# Substitutions in a minibinder against a Chitinophaga AraC-like protein

The target is an AraC-like protein from Chitinophaga.

Target sequence: MQENIELTVSCYTRAHLIQEHVTEDAYQIFQVVSGSGFVLLEKHLSFLAAGDLIFLKPGSRAVWSLSGGSILHYCKVQTLYFEQSPYIIKLFKQDPIFNFRVIISNLPRGQAATIGVLFQMIKDEVQGPHDDKKDAILIHLQMLLLLAHRVGHTSLEN

Starting binder sequence: SSNLNPRQRRRVERMIRMHKQFYRDMKAKLKATKEELARSGGKRAAELRHLIKLIKEIMEGLQNLIAELQAML

A model of the two together, with the target as the first chain:
Amino acid sequence: MQENIELTVSCYTRAHLIQEHVTEDAYQIFQVVSGSGFVLLEKHLSFLAAGDLIFLKPGSRAVWSLSGGSILHYCKVQTLYFEQSPYIIKLFKQDPIFNFRVIISNLPRGQAATIGVLFQMIKDEVQGPHDDKKDAILIHLQMLLLLAHRVGHTSLEN
Amino acid sequence: SSNLNPRQRRRVERMIRMHKQFYRDMKAKLKATKEELARSGGKRAAELRHLIKLIKEIMEGLQNLIAELQAML
């Protein structure tokens, strides 16, 4: 079903409003494009700045507050679709980085820009006419996860 | 590690100061929310009680993070 992937570029306009959100049976990936704020994930507070990546596993509870006019890239991916890739399963089930509801901060500007392009490419495929768009989207998601994995391991080693 | 170089120590100290300021901001928001609750009933009071719960959770998370950062010094 082509409705297995939801991609939205969202503007969250209720500045300083603290909101609770519980993630359904889907993975959610965010990149902060502009703005600031914080997220509380299972009692772990993280501050948000431009470029930051946030990964929410199915069933996660998050408490958010974002400055007015903040813009995020957002990708919601149904569990069955996302987990059809052996590589994604390897990363999410075996790599410790993804076991802790990872927020990846301080991305180098070039890598943050590349991830932004990947979100745009996913958006273009979702909206486009190609017969193979489900495969193309999955490839882009795998590349996004690979980049996040590399940055996360670099941070742990330093 | 307890073996921070001077640059790392300054960074940790800056993080502590920033998080302490955010804690003070949340404490002020909690006070203002409790004052509004005292003047509120019905659905609004329920919303404010829920917000108070969330603010308290945030403040607890900040206290834990600040303590963790202080232990690094």

All structures and binding changes described here are computational predictions, not experimental observations.

## Contacts along the target's strands

The first candidate changes binder His19 to Phe in helix 1 and Leu65 to Glu in helix 2. His19 rests against target Phe47, while Leu65 only grazes target Leu45. With both substitutions, the binder is predicted to engage the target about as readily as before. Phe19 keeps no stable contact and Glu65 settles against target Leu45, so a small loss may offset a small gain. The starting sequence remains the working design.

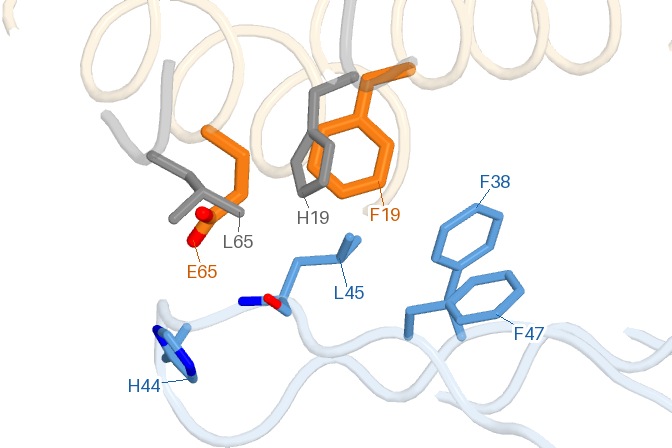
Binder His19 to Phe and Leu65 to Glu near target Phe38, Leu45 and Phe47, with old side chains in gray, new ones in orange and target residues in blue. Here and below, any dashes link polar atoms that lie close in one sampled model; the discussion ignores those that don't recur across predictions.

The next candidate changes Ile58 to Leu in helix 2, where the isoleucine lies against target Ile18, Phe38 and Val63. If tested, it is expected to come out ahead of the working design, and Leu58 is carried forward. The leucine retains target Ile18 and Val63 and exchanges Phe38 for Ser65. Both side chains are nonpolar and equal in size, so the gain probably reflects shape: leucine branches farther from the backbone, which also suits a helix.

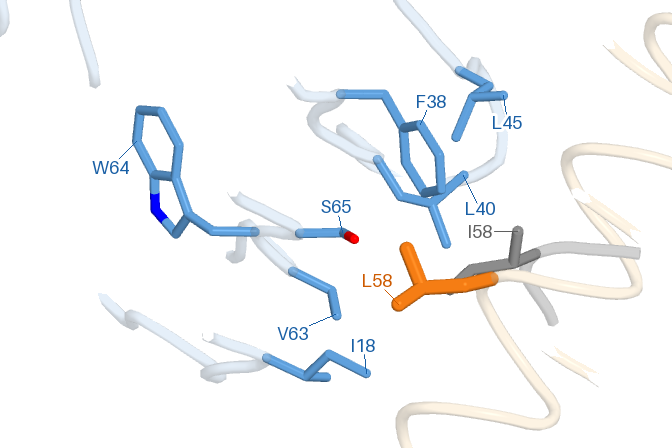
Binder Ile58 to Leu, with target Ile18, Phe38, Val63 and Ser65.

One helical turn away, binder Leu54 is changed to Tyr. The leucine sits among target Ile18, Gln19, Glu20 and Val63. In silico, affinity declines sharply relative to the working design. The variant cannot be placed reliably on the target, so its contacts are unknown. A plausible reason is that this closely fitted site has no room for a rigid ring with a polar tip.

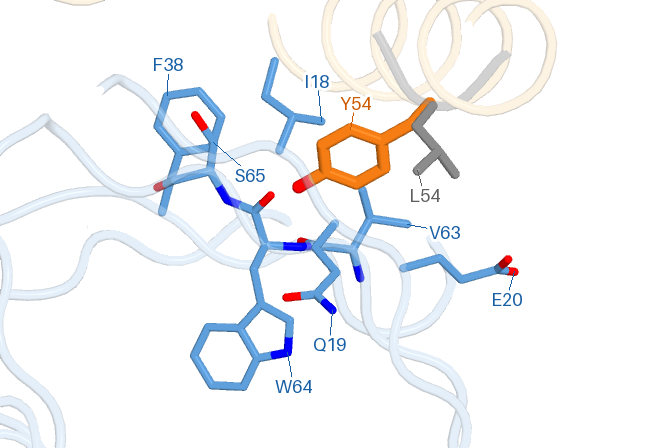
Binder Leu54 to Tyr, overlaid on the earlier design's pose, with target Ile18, Gln19, Glu20 and Val63.

In helix 1, a candidate combines His19 to Met with Lys29 to Ser. His19 now only brushes target Phe47, and Lys29 leans on target Ile18. The pair leaves the modelled hold on the target much looser, and no dependable bound arrangement emerges. Serine lacks the long hydrocarbon stem with which lysine can cover an isoleucine, but its effect cannot be separated from that of Met19.

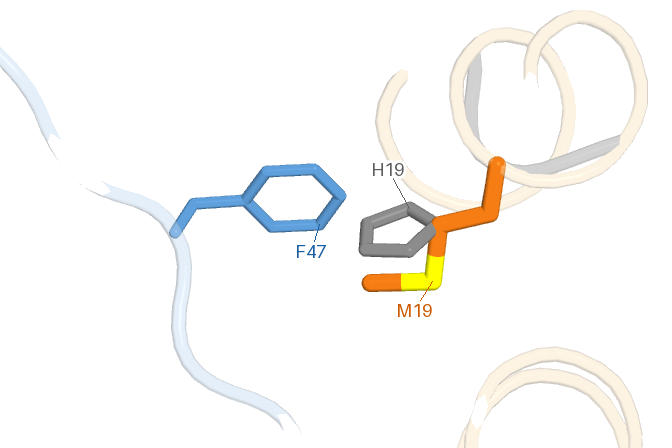
Binder His19 to Met, overlaid on the earlier design's pose, with target Phe47.

Another candidate pairs Leu54 to Tyr with Leu58 to Tyr. Both binder leucines contact target Ile18 and Val63; the first also reaches target Gln19 and Glu20, and the second target Ser65. Predicted affinity falls far below that of the working design, and the binder's position is uncertain. Tyr54 alone already produces a large loss, so this result says little about Tyr58.

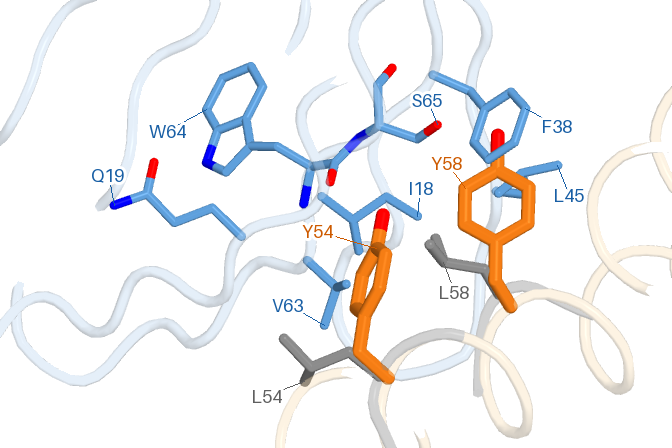
Binder Leu54 to Tyr and Leu58 to Tyr, overlaid on the earlier design's pose, with target Ile18, Gln19, Val63 and Ser65.

## The surface around target Leu45 and Phe47

Binder Met18, which lightly touches target Phe47 from helix 1, is changed to Leu. The variant's computed grip is neither appreciably tighter nor looser than before, and Met18 stays. Leu18 makes no persistent target contact, which suggests that the methionine's glancing contact contributes little in this design.

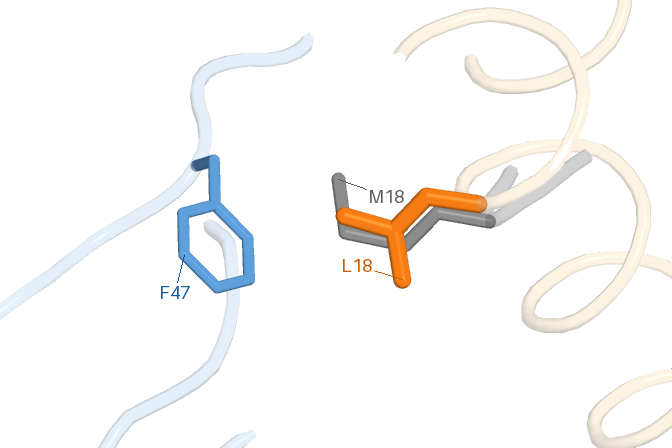
Binder Met18 to Leu, with target Phe47.

The following candidate changes Leu62 to Ala in helix 2, where the leucine presses against target Phe38 and Leu45. The binder is now predicted to bind much more readily, and Ala62 enters the working design. The alanine hardly reaches target Leu45, but binder Phe22 gains contacts with target Leu45 and Ser65. The smaller residue probably lets this ring from the other helix seat more fully. A side chain can thus touch the target and still obstruct a more useful contact.

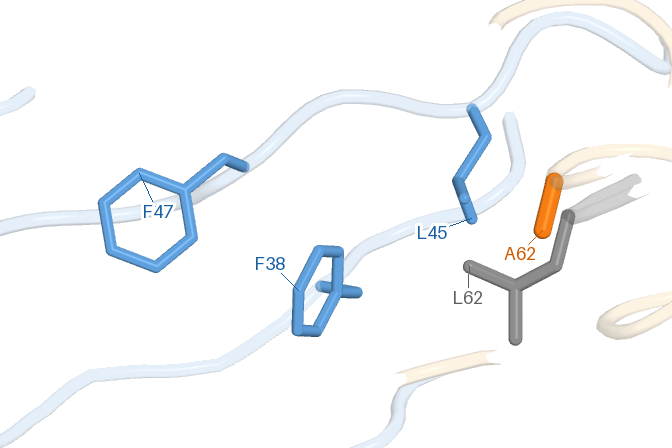
Binder Leu62 to Ala, with target Phe38, Leu45 and Phe47.

## Helix 2 opposite target Arg61 and Val63

Binder Leu58, which in this working design rests on target Val63, is changed to Tyr alone. The candidate is expected to finish far behind the working design. No trustworthy placement on the target is obtained. Since isoleucine and leucine are both accommodated here, tyrosine's bulk or its hydroxyl group is the likely difficulty.

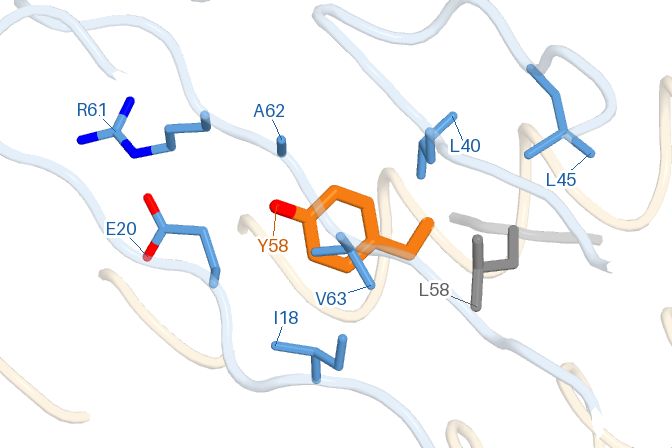
Binder Leu58 to Tyr, with target Ile18, Leu40, Arg61 and Val63.

The next substitution is binder Lys53 to Tyr. The lysine holds its positive charge near that of target Arg61. In silico, affinity is on par with the working design, which keeps Lys53. Tyr53 removes the like-charge pairing but only skims the arginine. The repulsion may be weak to begin with, as flexible charged side chains can move apart and be screened by water.

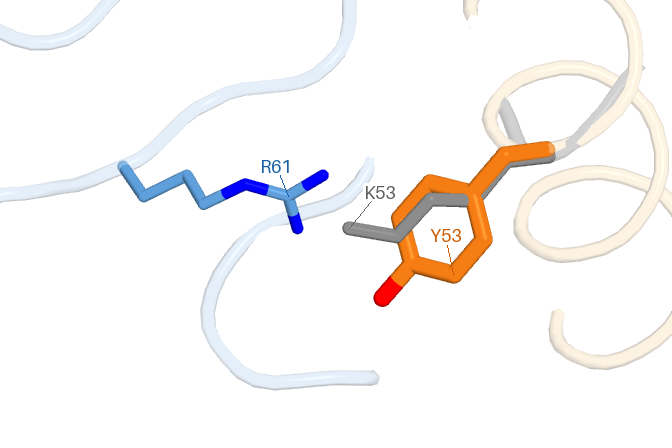
Binder Lys53 to Tyr, with target Arg61.

Binder Glu57, which forms a salt bridge with target Arg61, is changed to Arg. The substitution leaves the predicted hold far looser than that of the working design. Arg57 pairs with target Glu20 instead, and binder Lys53 no longer lies near target Arg61. The new salt bridge apparently does not replace the old one, perhaps because target Arg61 loses its countercharge, whereas target Glu20 already has a partner in binder His50.

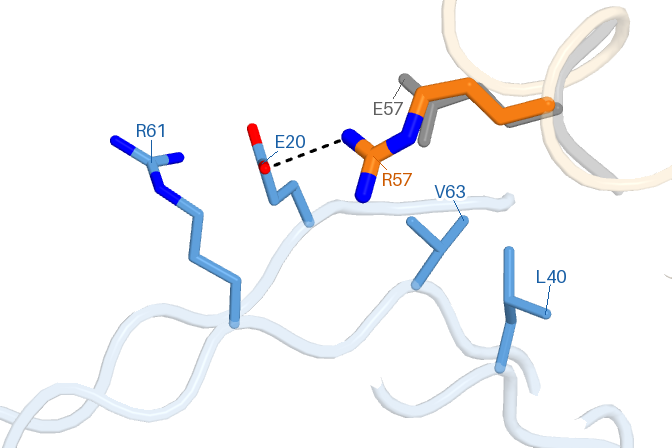
Binder Glu57 to Arg, with target Glu20 and Arg61.

## Target Phe38 and its surroundings

A candidate spanning both helices changes His19 to Asp and Gly61 to Tyr. His19 here lies against target Phe38, and Gly61 makes faint contact with target Leu40, Lys43 and Leu45. Computed affinity falls steeply relative to the working design. Asp19 meets target Phe47 and Tyr61 lies on target Leu40 and Lys43, but the binder shifts and its Leu54 loses target Gln19. The added bulk may displace helix 2, or a charge may be poorly tolerated beside aromatic rings; neither effect is isolated.

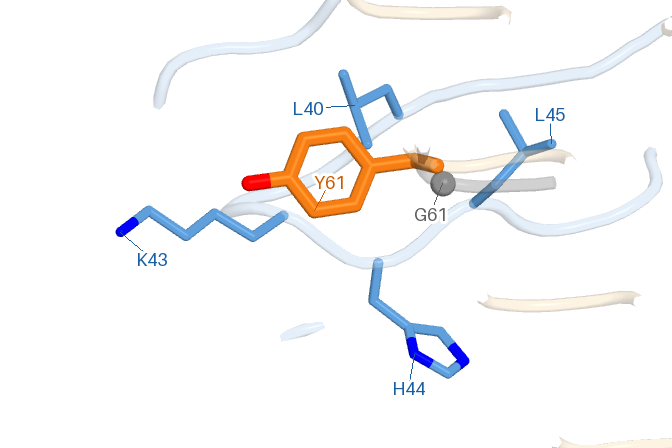
Binder Gly61 to Tyr, with target Leu40, Lys43 and Leu45.

In helix 1, Phe22 is changed to Ile. The phenyl ring spans target Phe38, Leu45 and Ser65. The variant's modelled grip is much looser than before. Ile22 keeps target Phe38 and picks up Phe47, but misses Leu45 and Ser65. Binder Met26 and Leu58 come into contact with target Phe38, while binder His19 leaves it. These adjustments seem unable to make up for the reach and flat face of the ring.

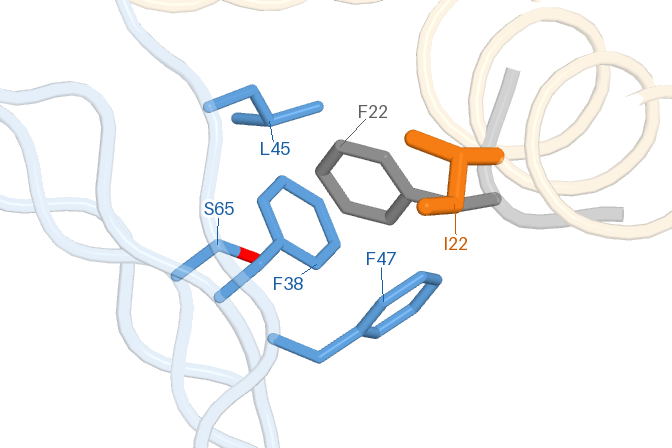
Binder Phe22 to Ile, with target Phe38, Leu45, Phe47 and Ser65.

A turn farther along, binder Met26, which lies against target Ile18, is changed to Phe. The binder is predicted to bind far less readily than the working design. Phe26 contacts target Phe38 instead of Ile18, and binder Phe22 loses target Leu45 and Ser65. The new ring probably crowds Phe22 out of its seat, whereas flexible methionine fits alongside it.

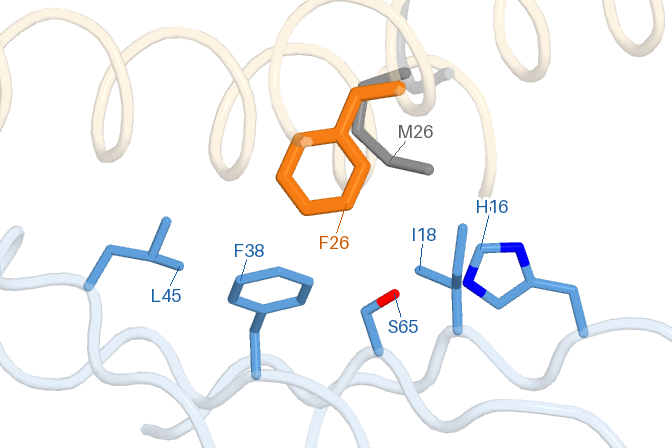
Binder Met26 to Phe, with target Ile18, Phe38, Leu45 and Ser65.

The next candidate combines Arg11 to Gln in helix 1 with Leu65 to Lys in helix 2. Arg11 has no lasting target contact, and Leu65 just reaches target Leu45. If tested, this variant is expected to come out ahead of the working design, and both substitutions are kept. Gln11 likewise makes no lasting contact and Lys65 still grazes target Leu45, while binder Met18 gains a contact with target Phe38. That contact may help, but the contacts at the substituted sites do not explain the gain, and neither substitution can be credited alone.

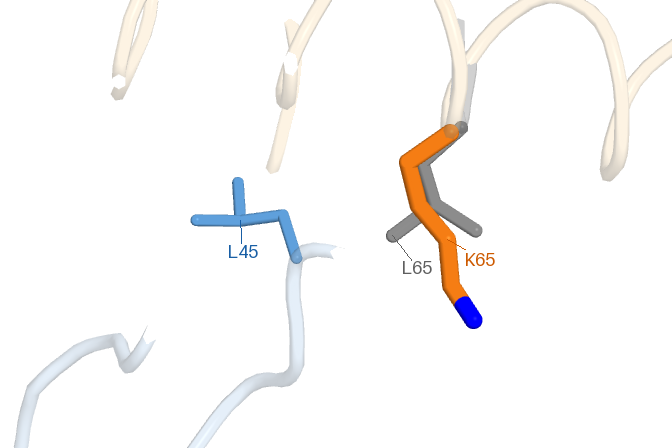
Binder Leu65 to Lys, with target Leu45.

Binder Phe22 to Tyr is then paired with Lys65 to Met. Phe22 is seated on target Phe38, Leu45 and Ser65, and Lys65 is in marginal contact with target Leu45. In silico, affinity drops far below that of the working design, and no reliable complex is predicted. Burying a hydroxyl group in the largely nonpolar site of Phe22 could be costly, although a contribution from Met65 cannot be excluded.

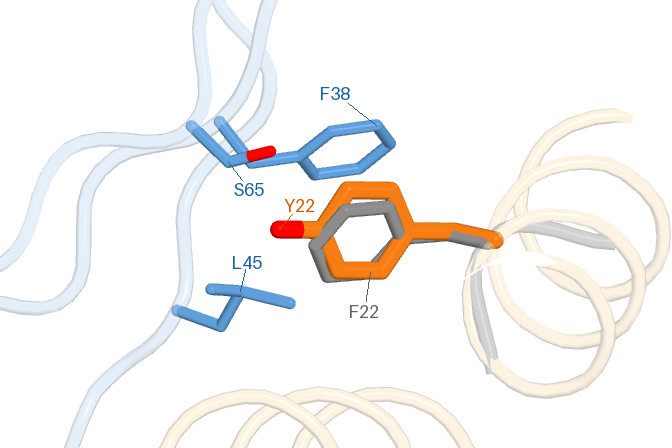
Binder Phe22 to Tyr, overlaid on the earlier design's pose, with target Phe38, Leu45 and Ser65.

In helix 2, a candidate changes Ile55 to Phe and Ala62 to Leu. Ile55 contacts target Ile18, and Ala62 brushes target Leu45. Together the substitutions leave the computed hold much looser than that of the working design. Phe55 stays on target Ile18, Leu62 meets target Phe38 and Leu45, and binder Lys29 gains a hydrogen bond to target His16. However, binder Phe22 loses target Leu45 and Ser65, and binder Met18 loses target Phe38. This fits the inference that Leu62 obstructs Phe22, though Phe55 may also contribute.

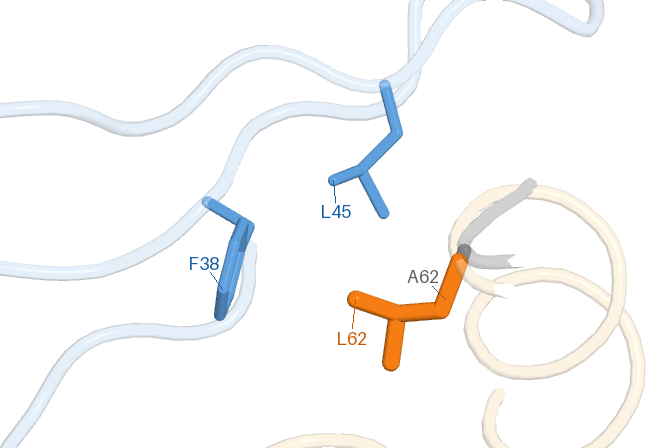
Binder Ala62 to Leu, with target Phe38 and Leu45.

## The interface as a whole

The best design overall carries Arg11 to Gln, Ile58 to Leu, Leu62 to Ala and Leu65 to Lys. It is predicted to bind far better than the starting sequence, and its interface is modelled with confidence.

Final binder sequence: SSNLNPRQRRQVERMIRMHKQFYRDMKAKLKATKEELARSGGKRAAELRHLIKLIKELMEGAQNKIAELQAML

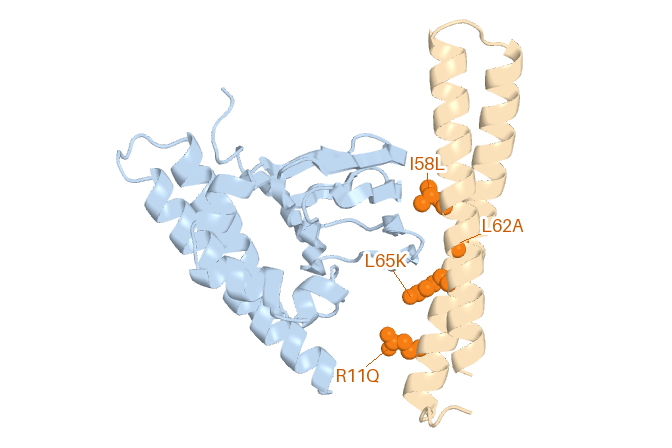
The final complex, with the target in pale blue, the binder in pale orange and side chains that differ from the start as orange spheres.

The predictions favor a closely fitted nonpolar face laid across the target's strands. Binder Met26, Lys29, Leu51, Leu54, Ile55 and Leu58 gather around target Ile18. Leucine is the preferred residue among those tried at binder positions 54 and 58, both of which also cover target Val63. Binder Phe22 spans target Phe38, Leu45 and Ser65, with binder Met18 and His19 joining it on Phe38. This ring appears to need a small residue at position 62 and a flexible one at 26. Among polar contacts, the predictions favor an acidic residue at binder position 57 opposite target Arg61. Binder His50 keeps its hydrogen bond to target Glu20 but is never varied, and binder Gln11 and Lys65 are supported only as a pair.

The predictions disfavor tyrosine at binder position 54 or 58, isoleucine at 22, phenylalanine at 26, leucine at 62 and charge reversal at 57. Binder Tyr22, Ser29, Phe55 and Tyr61, Met or Asp at 19, and Met65 also warrant caution, although each appears only alongside another substitution.